Mutations in a nanobody designed against a Mucilaginibacter peptidyl-prolyl cis-trans isomerase

Target isomerase, possibly a single domain: MYYQVVKPGTGAAATINSTVTVNYRGKLLNGPPFDSANGYSSPLAALVRGWQIGVPHIKAGGNIVLFVPSALGYGGASLGPIPPNSVLIFDIDLTGVK

Starting nanobody, numbered sequentially along the chain: QVQLVESGGGLVQAGGSLRLSCAASGSVSRINAEGWYRQAPGKERELVAAILLLYGPTYYADSVKGRFTISRDNAKNTVYLQMNSLKPEDTAVYYCAARLKVLPQLYWGQGTQVTVSS

A model of the two together, with the target as the first chain:
């Protein structure tokens, strides 16, 4: 998996046991957006593996871009226009950690 | 978590039509994709049609293109599968499925039987 830390952030560090709050956009590497949300909150341990690996590289107030291969994303749980072996790009603003 | 309830299955003659419905409840604001799978006896479950909620693009398996149409009523949180020109090979249990935002797993309904007689 490849990632780019755009802003490291200054607040609380995210860990696998954290509940994270994010603004994010998801798109296919060569395709359209497939998802987005503002103020989305979830235990990090419940989310796709790529986020579990990637989000802890930043602190609250940070921004990271993840290039998530299929095995670390939705894998076999694909519905519709996400082809097998697709790389997913997530642009994630980490707005809160608790 | 979401609950998915299918309806509209039944027995129909070849060339006929059916419309399946799938009503979602629970954490419906978290759903980012919905679709229909089918499973014939002795076969693996296969994706038939799907829709992305954010953007609206649809997918159809080659075997149903031009005959089946997926659509969604956002106010009712209900997805539909209009099945026209039905063939005996369309006989299967049809399952509604949903994916929640950034979660790795699908949520499934209980399934509804579609039987197409020749």
């Amino acid at each position: 998996m490849y990632y780019q830390v755009v802003k490291p952030g200054t607040g609380a560090a995210a860990t696998i046991n954290s509940t994270v709050t994010v603004n994010y956009r998801g798109k296919l590497l060569n395709g359209p957006p497939f998802d987005s949300a503002n103020g989305y909150s979830s235990p990090l341990a419940a989310l796709v593996r790529g986020w579990q690996i990637g989000v802890p590289h930043i602190k609250a107030g940070g921004n990271i871009v993840l290039f998530v291969p299929s095995a670390l994303g939705y894998g076999g749980a694909s519905l519709g226009p996400i082809p097998p072996n697709s790389v997913l790009i997530f642009d994630i603003d980490l707005t809160g950690v608790k | 978590q979401v609950q998915l309830v299918e309806s509209g299955g039944g027995l129909v003659q070849a060339g006929g039509s059916l419309r399946l419905s799938c009503a979602a409840s629970g954490s419906v604001s978290r759903i980012n994709a919905e679709g229909w799978y089918r499973q014939a006896p002795g076969k693996e479950r296969e994706l038939v049609a799907a829709i992305l909620l954010l953007y609206g693009p649809t997918y159809y398996a080659d075997s149903v293109k031009g005959r089946f149409t997926i659509s969604r009523d956002n106010a009712k949180n209900t997805v539909y599968l209009q099945m026209n020109s039905l063939k005996p090979e369309d006989t299967a249990v049809y399952y509604c499925a949903a994916r929640l935002k950034v979660l790795p797993q699908l949520y499934w309904g209980q399934g509804t039987q579609v039987t197409v007689s020749s």

All structures and binding effects described here were computed, and however plausible, they remain unmeasured predictions.

1. N32W/A33V/R99W was predicted to diminish binding sharply. In the starting nanobody, Asn32 of CDR1 hydrogen-bonded to target Asp35, Ala33 touched target Leu79, and Arg99 of CDR3 lay against target Tyr74. The variant could not be placed reliably, perhaps because the tryptophans crowded the interface.

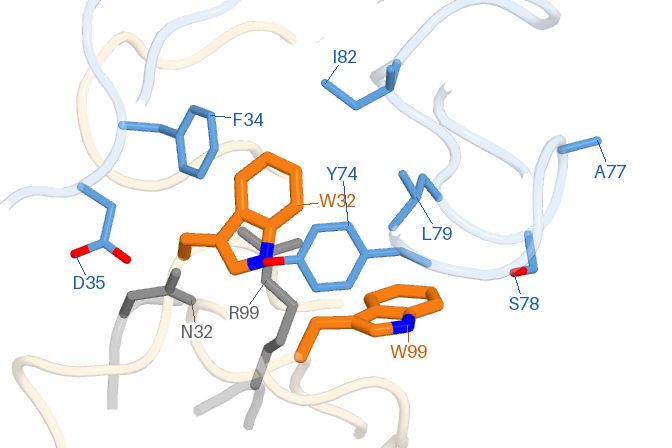
N32W/R99W near target Phe34, Asp35, Tyr74 and Leu79, with old side chains gray, new ones orange and target residues blue. The close-ups each come from a single predicted structure, whose polar contacts are dashed; the text goes by what most predictions agree on, which may be fewer bonds.

2. L52E/K101E/L106T was expected to hurt badly, and no dependable complex emerged. Binder Lys101 had formed a salt bridge with target Asp35, which glutamate would probably repel. Binder Leu52 and Leu106 also surrendered nonpolar surface that had met target Phe34 and Pro81, and Ala77 and Leu79, respectively.

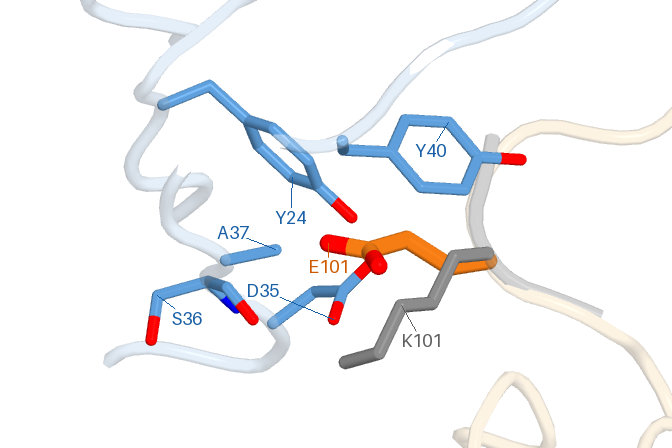
K101E overlaid on the earlier pose, near target Asp35, Ser36 and Tyr40.

3. R30M/P57T/L103R was predicted to boost binding and became the current lead. Binder Arg103 kept leucine's contact with target Ala46 and exchanged that with Leu47 for a hydrogen bond to Ser42, a possible source of the gain. Binder Met30 still met target Tyr40, while Thr57 lost proline's steady contact with target Pro81.

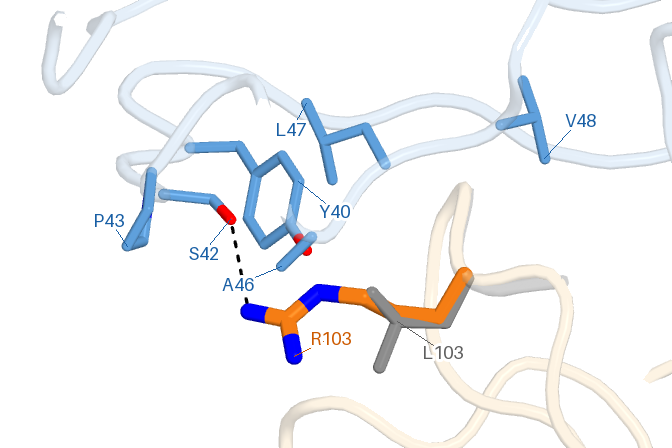
L103R beside target Ser42, Ala46 and Leu47.

4. L54N/Y59R/R103G was predicted to be strongly deleterious, leaving the binding mode unresolved. Glycine removed the side chain that bonded to target Ser42. In CDR2, polar residues replaced Leu54, which had covered target Pro33 to Asp35, and Tyr59, which had touched target Gly80. Their effects could not be separated.

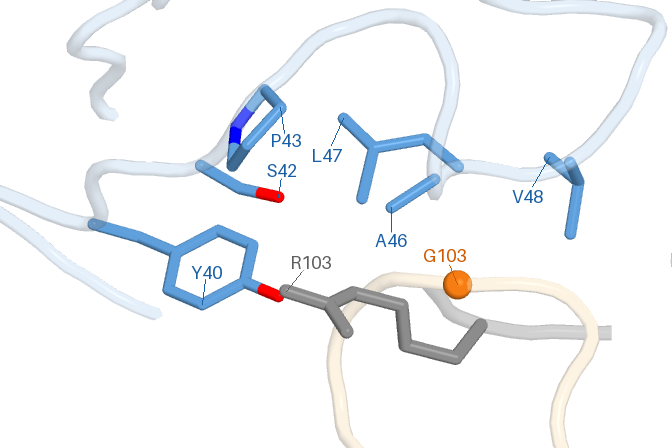
R103G superimposed on the earlier pose, near target Ser42 and Ala46.

5. A33V/L53I/V102L/R103E was predicted to be neutral and was not retained. Binder Leu102 preserved valine's backbone hydrogen bonds and its place among target Tyr24, Leu47 and Trp51, and also reached Tyr40 and Phe90. Binder Val33 added target Pro81, and Ile53 stayed clear of the interface. The loss of the Ser42 bond with Glu103 may have offset the extra packing.

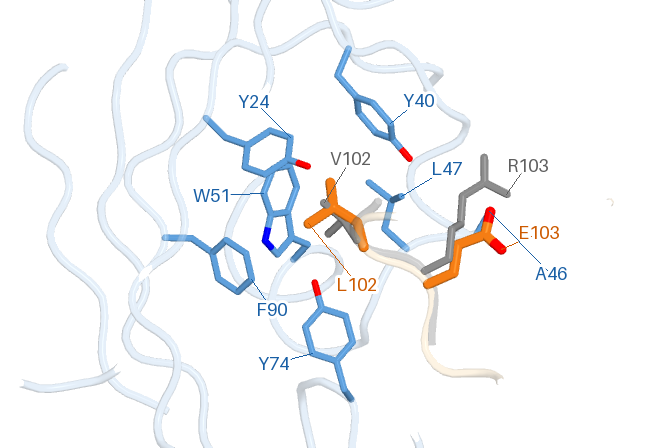
V102L/R103E among target Tyr24, Ala46, Trp51 and Phe90.

6. K101F/V102W/R103W was expected to hurt severely. These aromatics displaced the CDR3 residues that had met target Tyr40, the Trp51 pocket and Ser42. No credible arrangement was found, suggesting that the site could not hold so much bulk at once.

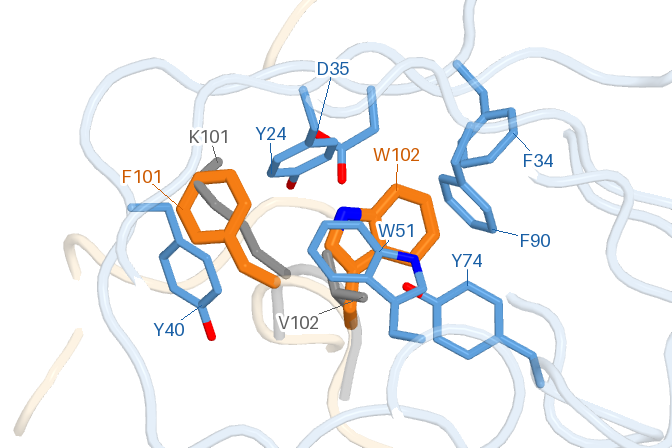
K101F/V102W near target Tyr24, Asp35, Tyr40 and Trp51.

7. For M30F/A33I/Y59N, the prediction was a large drop in binding. The original residues had touched target Tyr40, Leu79 and Gly80, respectively, but the variant's position was too uncertain to show what replaced those contacts.

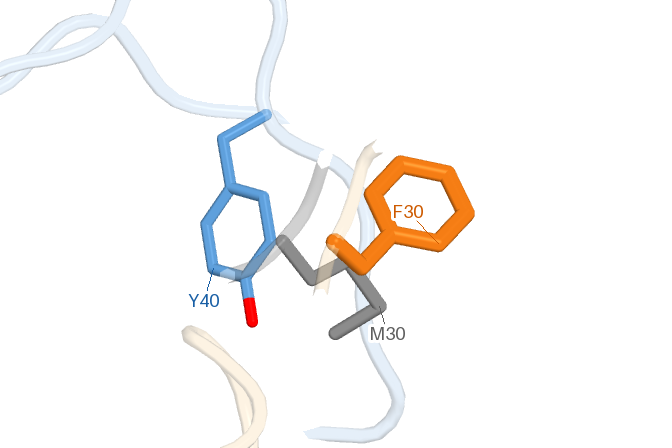
M30F laid onto the earlier pose, beside target Tyr40.

8. A33I alone was predicted to be very harmful and likewise gave no reliable complex. A branched side chain may have fitted poorly against target Leu79 in this background, although valine had been accommodated in variant 5. This mutation could have sufficed to explain variant 7.

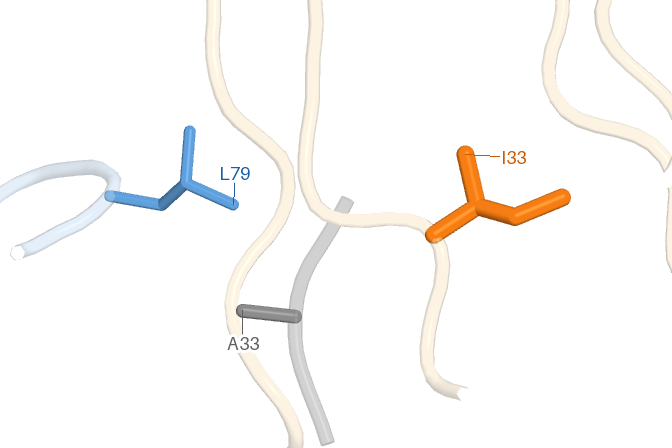
A33I overlaid on the earlier pose, beside target Leu79.

9. L54I/Y59R/L106F was predicted to be harmless, without displacing the current lead. Binder Ile54 only grazed the target, but neighbouring Tyr55 picked up target Phe34 and Asp35. Binder Arg59 stretched over target Gly80 and Pro81, and Phe106 kept target Leu79 while trading Ala77 for Ser78. Gains and losses apparently balanced.

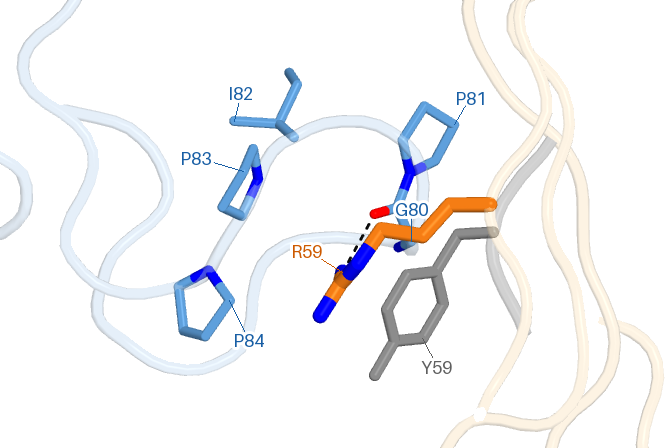
Y59R along the target loop from Gly80 to Pro84.

10. R99I was expected neither to help nor to hurt, and was left behind. Isoleucine retained target Tyr74 and added Leu79, while binder Asn32 lost its bond to target Asp35. The position evidently did not require a positive charge.

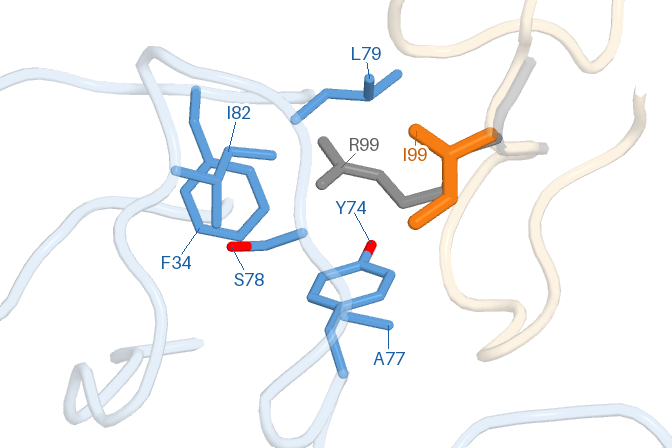
R99I near target Tyr74 and Leu79.

11. N32L was predicted to be beneficial and became the current lead. Leucine gave up the hydrogen bond to target Asp35 but still touched that residue, and newly reached Phe34 and Tyr74. Nonpolar packing against these rings probably outweighed the lost bond. Binder Arg99 and Lys101 also gained hydrogen bonds to the target backbone, at Ala77 and Ser36.

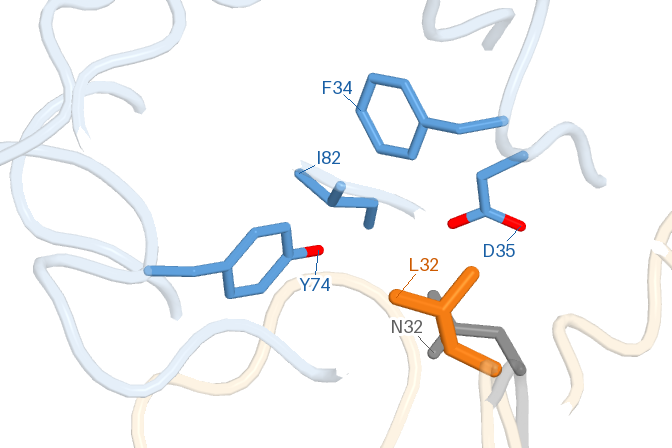
N32L among target Phe34, Asp35, Tyr74 and Ile82.

12. A33I/E34M/L100S/Q105E was predicted to boost binding, and all four mutations were carried forward. Binder Ile33 extended from target Leu79 to Ile82, whereas Ser100 only brushed target Tyr74, and Met34 and Glu105 made no lasting contact. The contrast with variant 8 suggested that Ile33 depended on its surroundings, perhaps the new Leu32 or the accompanying mutations.

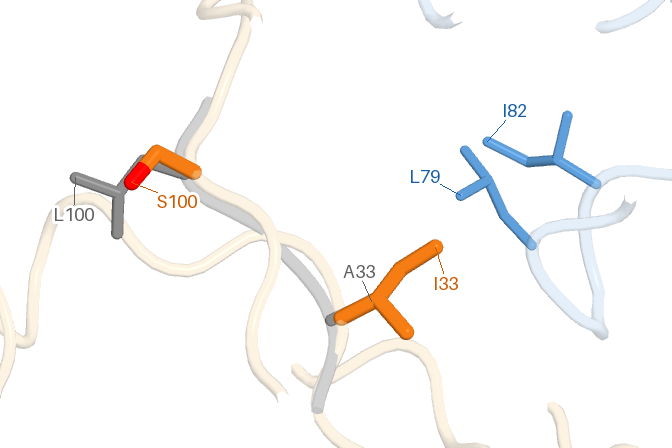
A33I/L100S with target Leu79 and Ile82.

13. Y59V was predicted to diminish binding. Valine touched target Gly80 and Pro81 just as tyrosine had, so the contacts did not explain the decline. A short, branched side chain may have covered this loop less fully than a ring.

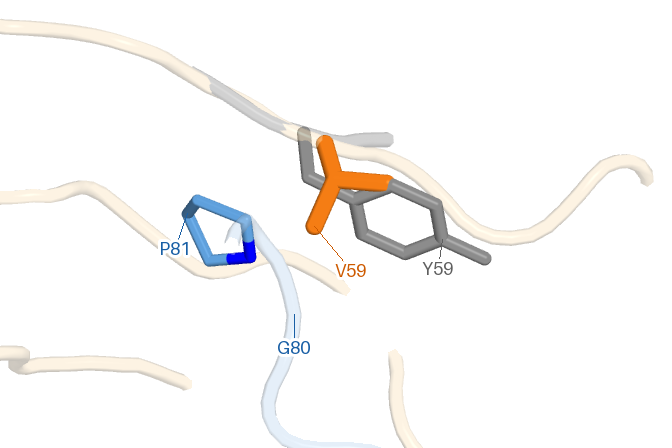
Y59V beside target Gly80 and Pro81.

14. L32F/T58I/Y59F was expected to help and became the current lead. Binder Phe32 kept leucine's partners and took over target Ile82 from binder Ile33, plausibly filling the hydrophobic patch better. Binder Phe59 held target Gly80 and Pro81 without a hydroxyl, and Ile58 made no steady contact. Binder Tyr55 gained a hydrogen bond to target Ser36, and the framework's Leu47 met target Ser78 and Leu79.

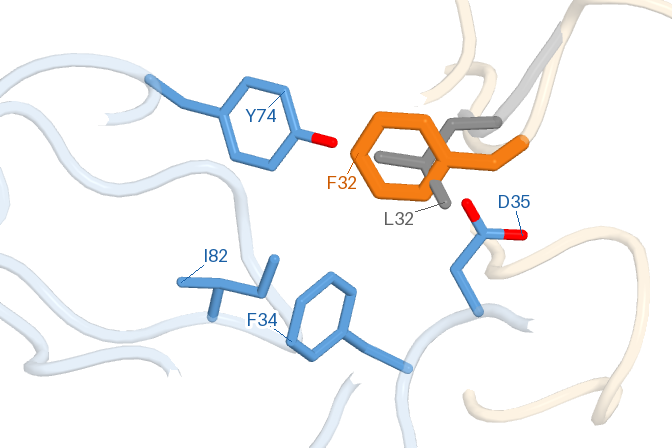
L32F among target Phe34, Asp35, Tyr74 and Ile82.

15. L54W was predicted to be highly deleterious. Leucine had rested on target Ser36, but tryptophan found no stable partner, and binder Leu47 lost target Ser78. These modest changes hardly accounted for so large an effect, though the bulky ring may have disturbed the seating of CDR2.

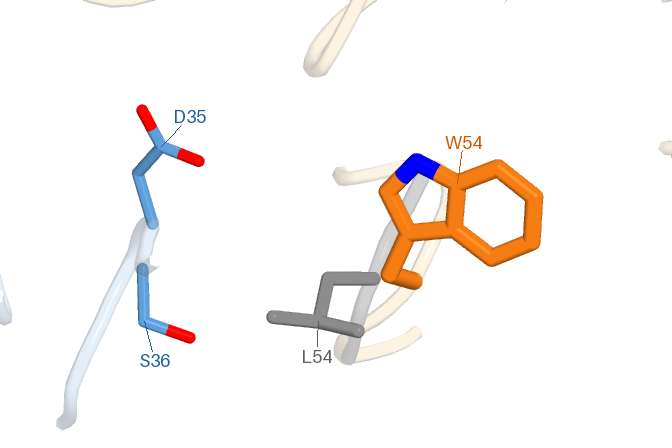
L54W near target Asp35 and Ser36.

16. A50W/T57W/R99K was predicted to diminish binding greatly. Binder Trp50 pressed on target Leu79 to Pro81, which alanine had only skimmed, Trp57 reached beyond target Pro81 to Leu28 and Pro32, and Lys99 kept arginine's partners. However, binder Phe32 lost target Ile82, and binder Leu47 lost target Ser78 and Leu79. The added bulk may have pried apart existing packing.

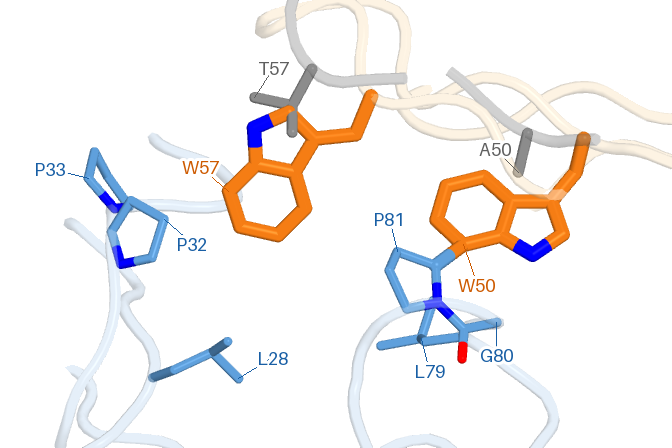
A50W/T57W near target Leu28, Pro32 and Leu79 to Pro81.

17. L52W/Y55N/P104R was expected to hurt considerably. Binder Trp52 and Arg104 gained hydrogen bonds to the target backbone, at Phe34 and Ala46. Asn55, however, abandoned tyrosine's packing on target Pro33 to Asp35 and its bond to Ser36, a loss that the new bonds may not have repaid.

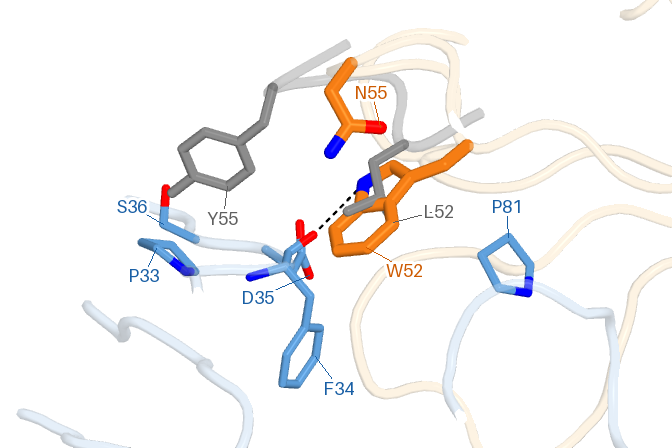
L52W/Y55N near target Pro33 to Ser36 and Pro81.

18. I33T/Y55Q/T57G was predicted to be very harmful. Binder Thr33 kept target Leu79 but lost Pro81, which Gly57 now scarcely reached. Gln55 only skirted target Pro32 and Pro33 and made no bond to Ser36. Together with variant 17, this suggested a need for the ring at position 55, although neither variant isolated it.

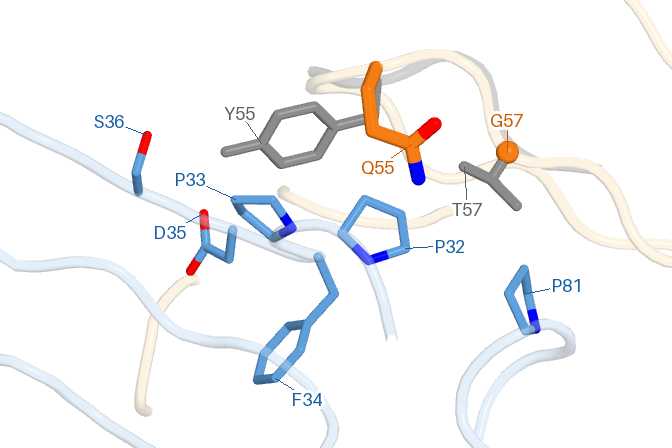
Y55Q/T57G near target Pro32 to Ser36 and Pro81.

19. A50Y/F59L/V102S/R103Q was predicted to be severely deleterious and yielded no trustworthy complex. Binder Ser102 put a small polar group where valine had occupied the Trp51 pocket, and Gln103 replaced an arginine bonded to target Tyr40 and Ser42. The CDR2 mutations also reshaped the surface facing target Gly80 and Pro81, so the cause remained uncertain.

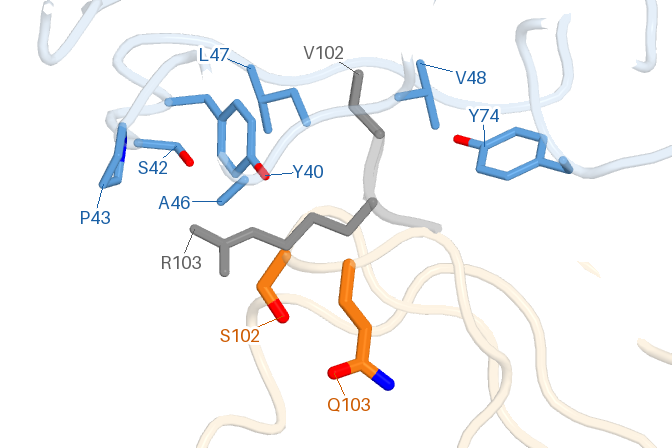
V102S/R103Q superimposed on the earlier pose, near target Tyr40, Ser42, Leu47 and Tyr74.

Variant 14 was the best design overall, with a confidently modelled interface and far better predicted binding than the starting nanobody. It carried R30M/N32F/A33I/E34M/P57T/T58I/Y59F/L100S/L103R/Q105E.

Final sequence: QVQLVESGGGLVQAGGSLRLSCAASGSVSMIFIMGWYRQAPGKERELVAAILLLYGTIFYADSVKGRFTISRDNAKNTVYLQMNSLKPEDTAVYYCAARSKVRPELYWGQGTQVTVSS

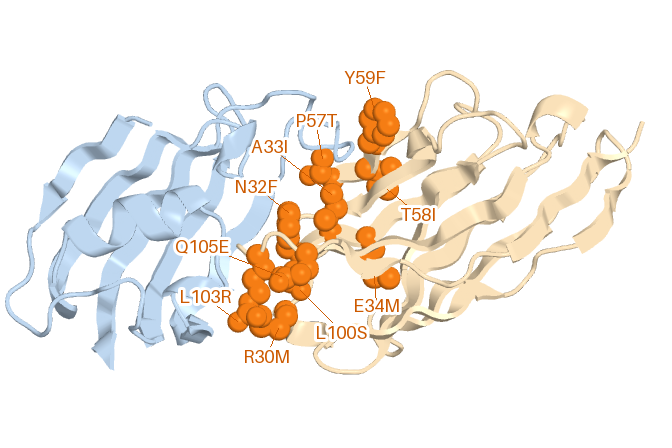
The final complex, with the target pale blue, the binder pale orange and side chains that differ from the start as orange spheres.

The predictions favored a binder anchored by CDR3, with an aliphatic residue at 102 among target Tyr24, Tyr40, Leu47 and Trp51, and backbone hydrogen bonds to Val48 and Tyr74. On either side, Lys101 paired with target Asp35 and Arg103 bonded to target Tyr40 and Ser42, though neither was tested alone. The clearest single gain came from a hydrophobic residue at binder position 32, facing target Phe34 and Tyr74, with phenylalanine present in the best design. In CDR2, the predictions favored leucines at 52 and 54, tyrosine at 55 along target Pro33 to Ser36, and an aromatic ring rather than valine at 59 over target Gly80 and Pro81. Binder Ile33 suited target Leu79 only in the later background.

The predictions argued against tryptophan at binder position 54 and, on evidence from combined mutations, against an acid at 101, a polar residue at 102, losing the ring at 55, or adding several bulky aromatics at once. New contacts appeared to help mainly when the existing packing survived them.